# Minibinder design against ribonuclease VapC

Target, the bacterial ribonuclease VapC: MILVDTGAWLALLDRRDASHGLCCDFFRNNREPLMTTWPVLVECVHLMFGRIGVSKTLAWLHTLESQGVGIFVMEASHFPRVIALMNQFRDLPMDLADASLVLLAEESGEGRIVSTDERDFHAYRWKNQYPFRNLLLEQP

Starting minibinder, 94 residues: SLEKFSKEEKEKAKKELKKIVEEVEKLIGKKLSEKDKKEIKKLLEEYDKVKNKFFPQPPSFLLFLYNNFAENNEEYQKHLEALKKNAKEFIEEL

In silico complex, binder last:
Amino acid sequence: MILVDTGAWLALLDRRDASHGLCCDFFRNNREPLMTTWPVLVECVHLMFGRIGVSKTLAWLHTLESQGVGIFVMEASHFPRVIALMNQFRDLPMDLADASLVLLAEESGEGRIVSTDERDFHAYRWKNQYPFRNLLLEQP
Amino acid sequence: SLEKFSKEEKEKAKKELKKIVEEVEKLIGKKLSEKDKKEIKKLLEEYDKVKNKFFPQPPSFLLFLYNNFAENNEEYQKHLEALKKNAKEFIEEL
Repeated sequence: MILVDTGAWLALLDRRDASHGLCCDFFRNNREPLMTTWPVLVECVHLMFGRIGVSKTLAWLHTLESQGVGIFVMEASHFPRVIALMNQFRDLPMDLADASLVLLAEESGEGRIVSTDERDFHAYRWKNQYPFRNLLLEQP
Repeated sequence: SLEKFSKEEKEKAKKELKKIVEEVEKLIGKKLSEKDKKEIKKLLEEYDKVKNKFFPQPPSFLLFLYNNFAENNEEYQKHLEALKKNAKEFIEEL
């Protein structure tokens, strides 16, 4: 299973994004289940309406559903951990979308991610000790 | 999940995927006409239908990317190579 952040979705969907080519290559060749989070989707939809319009954004959401991309659902019991994460990384700052991905890594035991945010995900740790492995920026 | 499909259904799926691979191999390395580009789209649609029925995981973005972003011969050839590789791997799993 591979986690996908907001920046990776945006890069996939916007031809002008500097990482568009890398993201297309990853998604074209990926052989593993993909998972993202509802906070990530909210952020993507908010930004994409202005960038690519409503119709393409809805086509992308339909593709996520029809192709079975997993979407992590947060619960009220997650509040203490999310708040602790966002407080720990307040100077970046860590947003809710990033916190939801760290929480997903903790709940699933998966640290492999596709992200355009090398700096922030390089700094993040899940379970306070495990690094993320960014598959988008690795060389073959 | 493959357990719910008969031997006959699996063999039909293999035959369909093998046909897709054969057609893709005719197009790899070729200077692609507009007719060829329409054929690639048709092959991707057929691939998605078989893949989604038998292998709901992993997600495939091949058709989505082709419809929205394929513009030059290098990109078309990347789609053909990815389709061939993925189809061959699913044939082995059936």

The site on the target combined a hydrophobic patch (Trp9, Leu12, Leu13, Phe27, Trp60, Leu64, Val69) with a polar rim (Arg15, Asp25, Arg28, Arg31, Gln67). The binder's third helix covered the patch, while the flanking loops and fourth helix met the rim.

All structures and binding effects here were predicted by computation, and none was measured. Each design mutated the parent, meaning the best binder up to that point.

## 1. p.Phe61Tyr + p.Glu89Asp

Binder Phe61 sat among target Trp9, Leu12, Phe27, Thr63, Leu64 and Val69, and Glu89 formed a salt bridge with target Arg31. Together the mutations were expected to lower affinity sharply, and the parent stayed. No reliable complex emerged. The hydroxyl may have been costly to bury, or the shorter aspartate may have fallen short of the arginine.

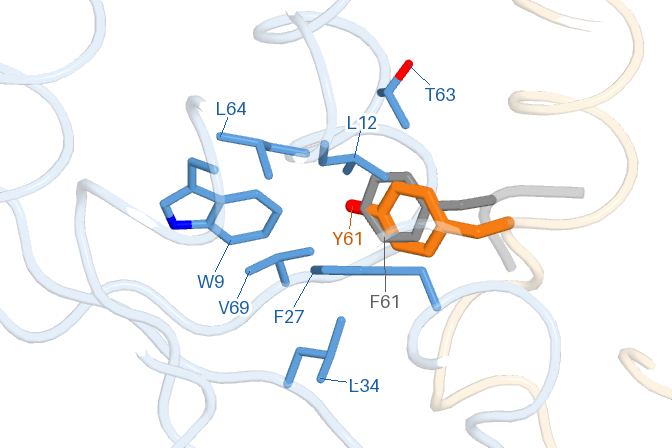
Binder p.Phe61Tyr near target Trp9, Leu12 and Phe27, with the old side chain gray, the new one orange and target residues blue. Dashes in these pictures mark polar contacts in a single prediction; the text counts only contacts that most of the models share.

## 2. p.Phe61Tyr + p.Glu89Asn

The same ring gained a hydroxyl, while the binder's partner for target Arg31 became neutral. This design greatly underperformed the parent in prediction and was dropped. Its placement was again uncertain. Tyrosine was the common factor, although both designs also altered the salt bridge.

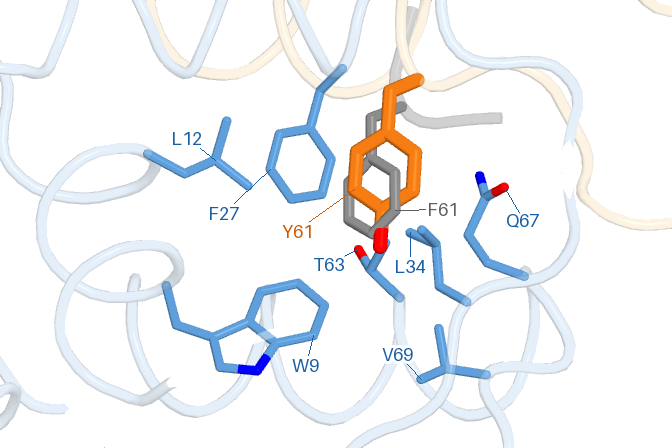
Binder p.Phe61Tyr with target Trp9, Phe27 and Val69.

## 3. p.Lys51Thr

Lys51, in the binder's second helix, only grazed target Gln67. With threonine, computed affinity was roughly conserved, and the parent was retained. Thr51 made no lasting contact. Binder Asn86 gained a backbone hydrogen bond to target Arg31, while binder Gln57 lost its bond to target Gly68. The lysine apparently contributed little here.

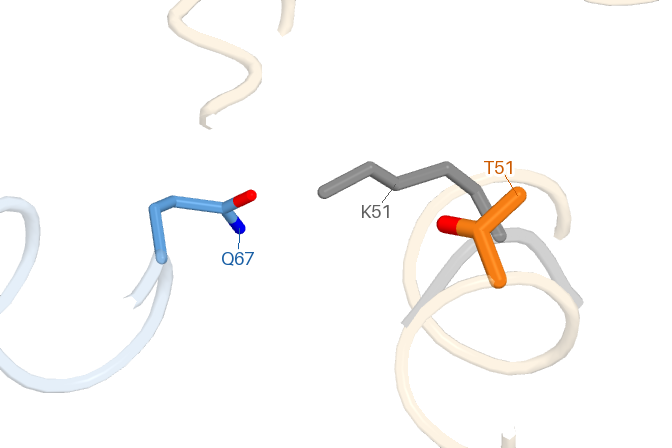
Binder p.Lys51Thr beside target Gln67.

## 4. p.Asn52Leu + p.Phe64Ile

Binder Asn52 brushed target Gln67, while Phe64 lay against target Leu13, Ala59, Trp60 and Thr63. The variant was likely to bind far less avidly than the parent and was discarded. It could not be placed reliably. A smaller, branched side chain may not have covered the ring's surface, though Leu52 could also have mattered.

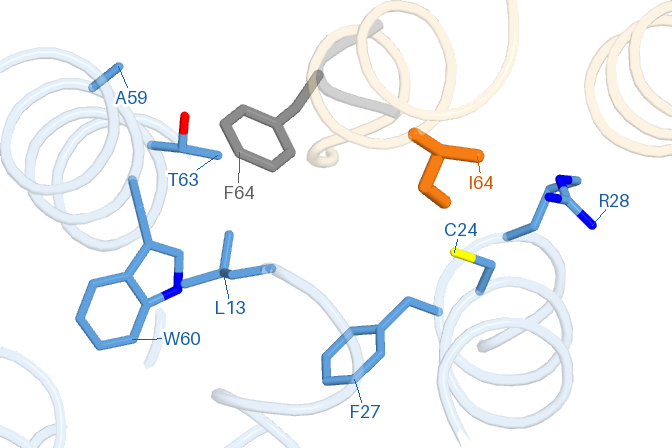
Binder p.Phe64Ile overlaid on the parent's pose, near target Leu13, Trp60 and Thr63.

## 5. p.Lys51Thr + p.Phe90Gln

Binder Lys51 lay at the edge of target Gln67, and Phe90 rested on target Arg31. The binder was now predicted to bind much less readily, so the parent stood. No dependable complex was found. Because p.Lys51Thr alone had been neutral, suspicion fell on Gln90, which lacked an aromatic face for the arginine to lie against.

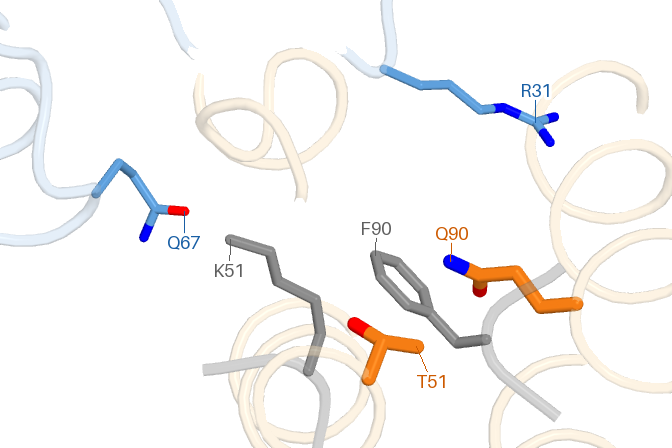
Binder p.Phe90Gln and p.Lys51Thr with target Arg31 and Gln67.

## 6. p.Pro59Asn + p.Phe90Glu

Binder Pro59 nestled against target Pro33, Leu34, Gln67 and Val69, and Phe90 against target Arg31. The predicted outcome was a large loss of affinity, and neither mutation was kept. The binding mode was unresolved. Asparagine probably loosened the loop, and a further acid may have been a poor substitute for the ring.

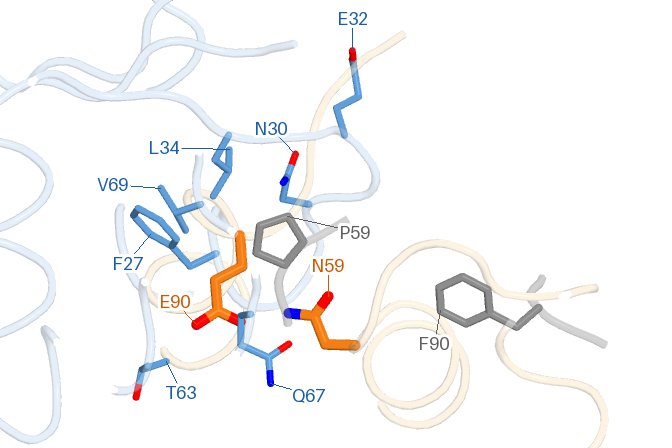
Binder p.Pro59Asn and p.Phe90Glu overlaid on the parent's pose, with target Glu32, Leu34 and Val69.

## 7. p.Leu65Glu + p.Glu71Val

Binder Leu65 touched target Leu12, Cys24 and Arg28, while Glu71 paired with target Arg15. The mutations were expected to lower affinity steeply and were set aside. The model settled on no clear arrangement. Placing a charge against the hydrophobic patch and removing a salt bridge were both plausible causes.

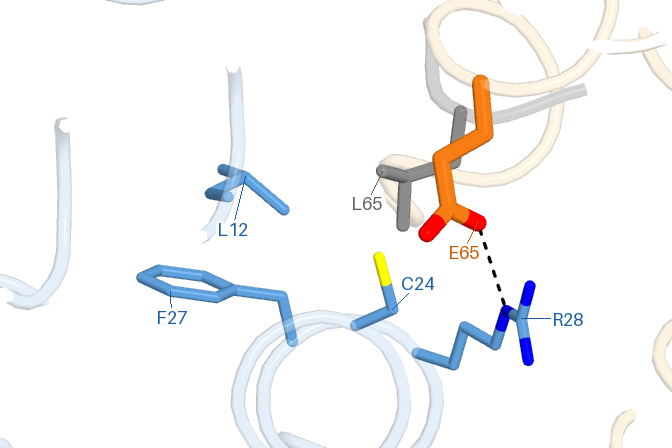
Binder p.Leu65Glu among target Leu12, Cys24, Phe27 and Arg28.

## 8. p.Phe69Arg + p.Asn86Asp

Binder Phe69 contacted target Leu13, Arg15 and His20, with a backbone hydrogen bond to Arg15. Binder Asn86 skimmed target Arg28, Asn30 and Arg31. In prediction the pair fell far short of the parent, which stayed. No trustworthy complex resulted. Arg69 may have sacrificed ring packing while bringing a like charge toward target Arg15.

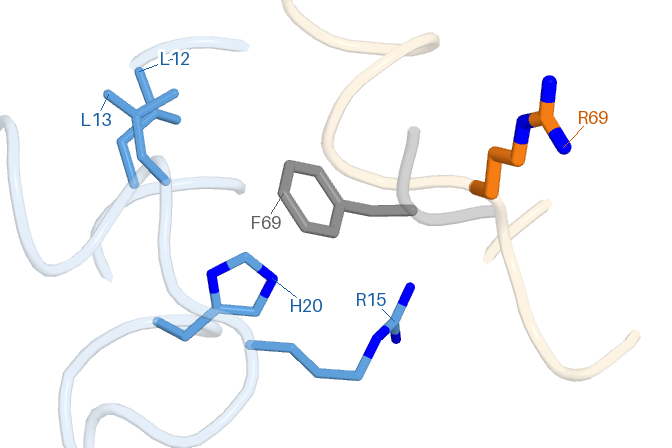
Binder p.Phe69Arg overlaid on the parent's pose, near target Leu13, Arg15 and His20.

## 9. p.His79Thr

His79, in the binder's fourth helix, made only glancing contact with target Arg28. Threonine improved computed affinity, and this design became the parent. Thr79 touched the arginine just as lightly, and binder Gln57 lost its hydrogen bond to target Gly68. The contacts did not explain the gain.

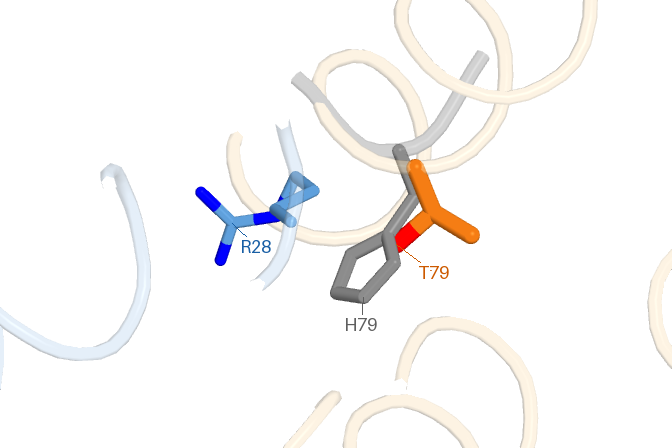
Binder p.His79Thr beside target Arg28.

## 10. p.Ser60Asp + p.Phe61Tyr

The backbone of binder Ser60 hydrogen-bonded to target Gln67, and Phe61 filled the pocket around target Trp9 and Phe27. The variant was likely to bind much less avidly than the parent and was dropped. Its position on the target was uncertain. Tyr61 had now fared poorly with Glu89 intact too, strengthening the inference that the pocket disfavored a hydroxyl.

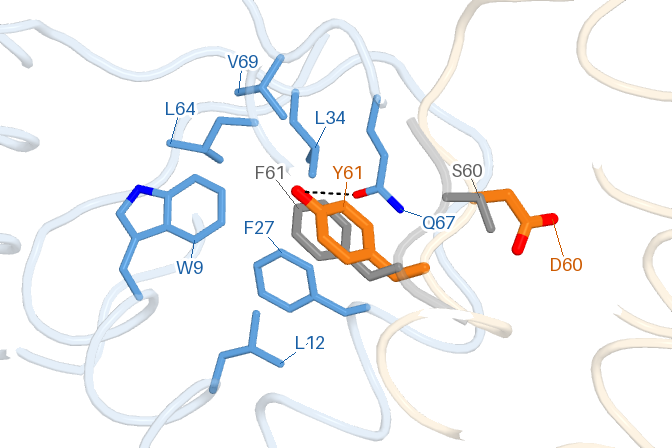
Binder p.Phe61Tyr and p.Ser60Asp with target Trp9, Phe27 and Gln67.

## 11. p.Ser60Asn + p.Leu65Ile

Binder Ser60 held target Gln67 through its backbone, and in this parent Leu65 touched target Cys24, Phe27 and Arg28. The binder was now predicted to bind more readily, and both mutations were carried forward.

Asn60 kept the backbone bond, and Ile65 added target Leu12 to the leucine's contacts. Binder Gln57 regained its bond to target Gly68, while binder Lys51 lost one to target Gln67 and binder Asn86 stopped packing against target Arg31. Isoleucine may have fitted the patch better, but neither mutation was tested alone.

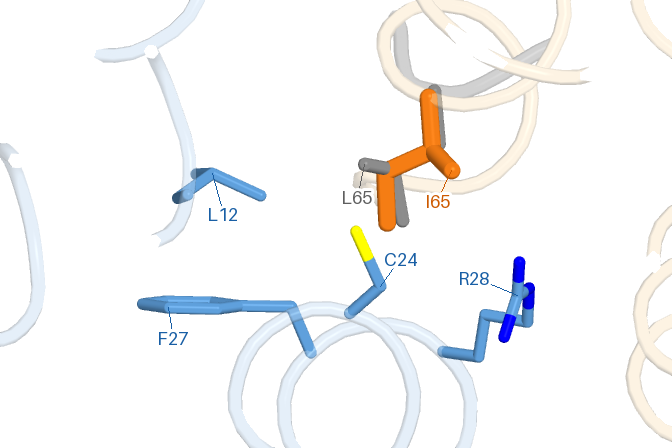
Binder p.Leu65Ile among target Leu12, Cys24, Phe27 and Arg28.

## 12. p.Pro56Gln + p.Phe64Tyr

Binder Pro56 scarcely reached target Gln67, while Phe64 covered the surface around target Leu13 and Trp60. A large loss of affinity was predicted, and the parent was retained. No convincing complex formed. With design 4, this suggested that position 64 preferred a nonpolar ring, although removing the proline may also have unsettled the loop.

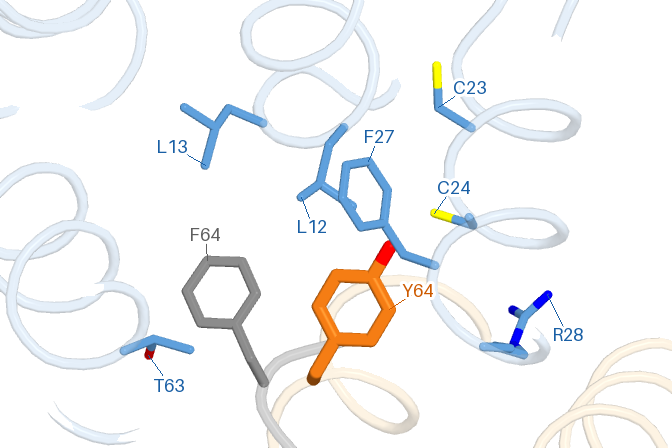
Binder p.Phe64Tyr overlaid on the parent's pose, near target Leu12, Leu13 and Thr63.

## 13. p.Leu44Ile + p.Pro58Ala

Leu44, in the binder's second helix, had no persistent target contact, and Pro58 leaned on target Arg31 and Glu32. The mutations were expected to raise affinity, and the design became the parent.

Ile44 stayed out of the interface, and Ala58 kept only the Arg31 contact. Binder Pro59 moved from target Gln67 and Val69 toward Glu32, and binder Gln57 lost its bond to target Gly68. Binder Lys51 bonded to target Gln67 again, and binder Asn68 met target Lys56. The loop may have settled more favorably, though the two mutations could not be separated.

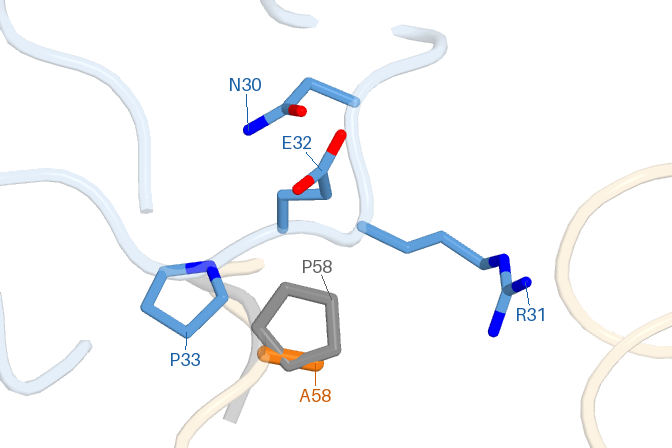
Binder p.Pro58Ala near target Arg31, Glu32 and Pro33.

## 14. p.Pro56Ala + p.Phe69Leu

Binder Pro56 grazed target Gln67, and Phe69 now spanned target Leu13, Arg15, His20 and Lys56. The pair badly underperformed the parent in prediction and was not kept. Its placement was unreliable. Leucine may have been too small for the ring's role, but the lost proline was another candidate.

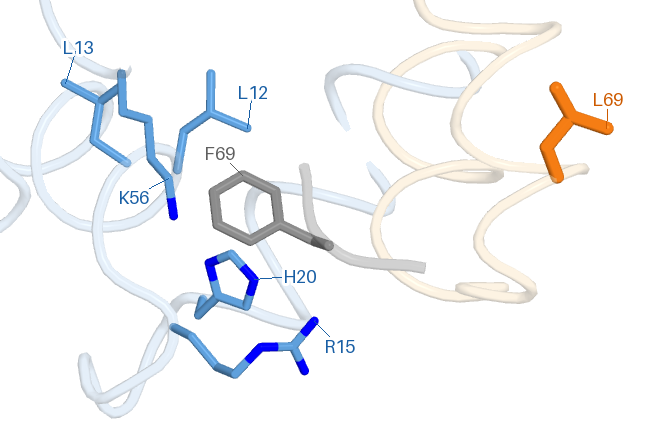
Binder p.Phe69Leu overlaid on the parent's pose, near target Arg15, His20 and Lys56.

## 15. p.Pro56His + p.Asn86Lys

Binder Pro56 lay just within reach of target Gln67. Binder Asn86 now hydrogen-bonded to the backbone of target Arg28 and touched Arg31. Computed affinity was severely compromised, and the parent stayed. No clear binding mode remained. Lysine between two arginines was probably repelled, although every design replacing Pro56 had also done poorly.

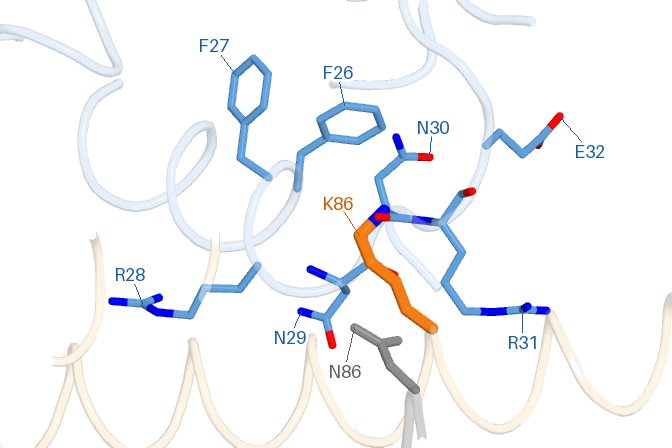
Binder p.Asn86Lys overlaid on the parent's pose, near target Arg28, Asn30 and Arg31.

## 16. p.Gln57Phe + p.Asn68Gln

Binder Gln57 brushed target Glu32 and Pro33, and Asn68 rested against target Lys56. The variant was likely to bind far less avidly than the parent and was discarded.

Phe57 only skimmed target Pro33 and Gly68, and Gln68 only skimmed target Lys56 and Ala59. Binder Pro59 exchanged target Glu32 for Pro33, Gln67 and Val69, while binder Asp48 lost a hydrogen bond to target Gln67. The larger side chains seemed to find no snug fit, but this hardly explained so large a drop.

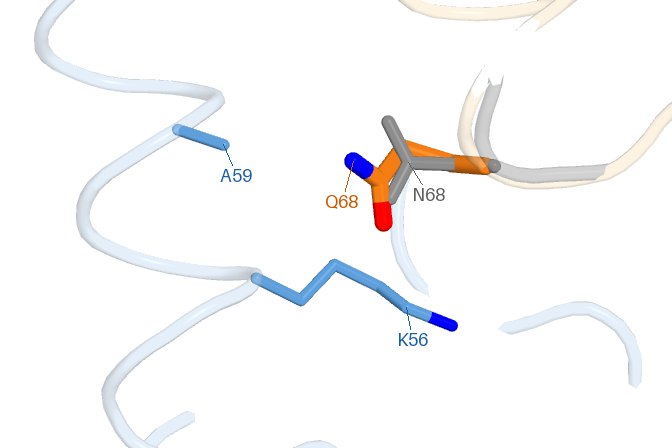
Binder p.Asn68Gln near target Lys56 and Ala59.

## 17. p.Phe69Gln + p.Ala82His

Binder Phe69 lay across target Leu13, Arg15, His20 and Lys56, and Ala82 faced target Arg28. The binder was now predicted to bind much less readily, so the parent stood.

His82 still touched the arginine, but Gln69 kept only faint contact with target Arg15. Binder Glu71 lost its salt bridge to that residue, and binder Asn86 its packing against target Arg31. The ring had probably helped hold target Arg15 in place, though an effect of His82 could not be excluded.

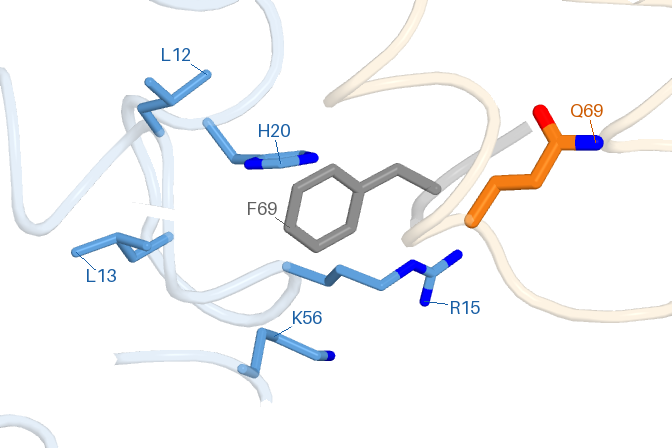
Binder p.Phe69Gln with target Leu13, Arg15, His20 and Lys56.

## 18. p.Glu71Gln + p.Phe90Glu

Binder Glu71 paired with target Arg15, and Phe90 lay against target Arg31. The predicted outcome was a heavy loss of affinity, and neither mutation was kept. The complex could not be modelled reliably. Removing a charge at one arginine and a ring at the other probably weakened both ends of the interface.

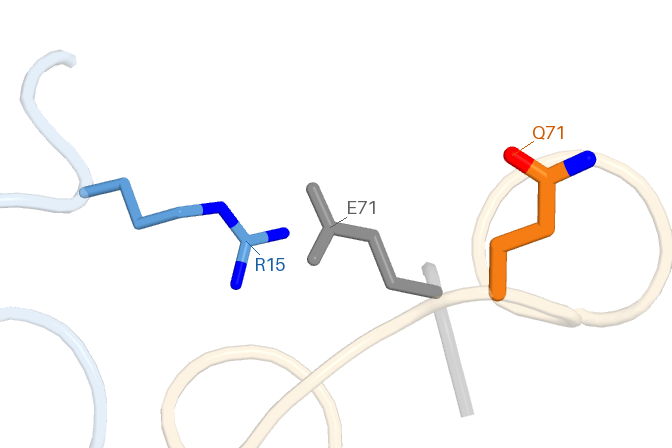
Binder p.Glu71Gln overlaid on the parent's pose, beside target Arg15.

## 19. p.Leu62Glu

Leu62, in the binder's third helix, rested on target Arg28. Glutamate was expected to lower affinity greatly, and the parent was retained. Glu62 made only slight contact and no salt bridge, and binder Phe64 lost target Thr63. This single mutation suggested that nonpolar packing against the arginine mattered more here than an opposite charge.

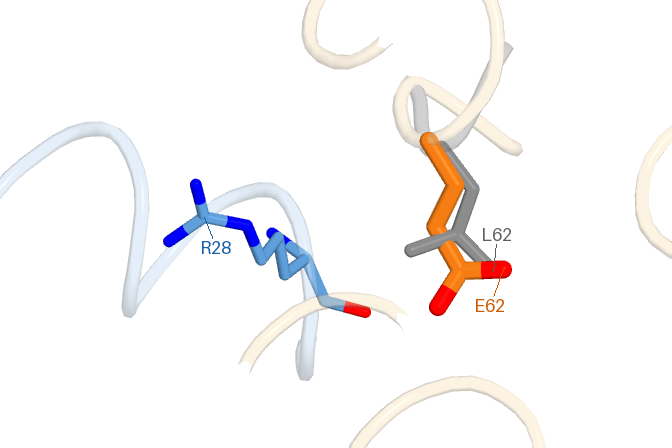
Binder p.Leu62Glu beside target Arg28.

## Final design and what the target favored

Design 13 was the best overall, carrying p.Leu44Ile + p.Pro58Ala + p.Ser60Asn + p.Leu65Ile + p.His79Thr. It was predicted to bind far better than the starting binder, with a confidently modelled interface.

Final sequence: SLEKFSKEEKEKAKKELKKIVEEVEKLIGKKLSEKDKKEIKKLIEEYDKVKNKFFPQAPNFLLFIYNNFAENNEEYQKTLEALKKNAKEFIEEL

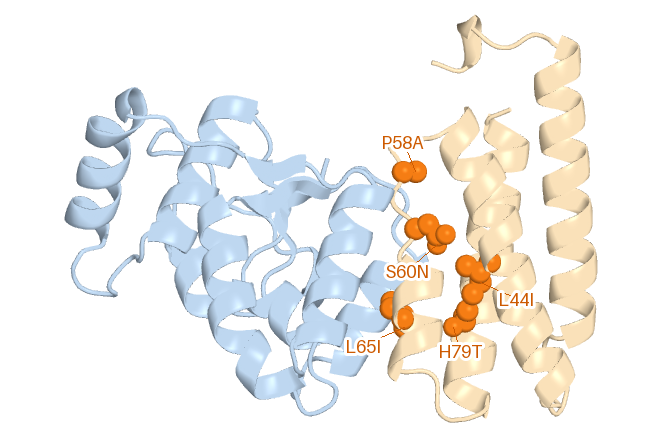
The final complex, with the target pale blue, the binder pale orange and side chains differing from the start as orange spheres.

The predictions favored a hydrophobic third helix in the binder: phenylalanine at 61, 64 and 69, leucine at 62 and a nonpolar side chain such as isoleucine at 65. Around it, the target's arginines were met by both charge and packing. Target Arg15 paired with binder Glu71 and Glu75, and target Arg31 with binder Glu89 and Glu93 alongside Phe90. Target Arg28 lay against binder Leu62, Ile65 and Ala82, and binder Lys78 paired with target Asp25.

The favored mutations were modest ones that left the rings and salt bridges in place. The predictions argued against tyrosine at binder positions 61 or 64, acids at 62 or 65, added positive charge near the target's arginines, and replacing binder Pro56, Pro59, Phe69, Glu71 or Phe90. Apart from Leu62, these cautions rested on paired mutations and were correspondingly less certain.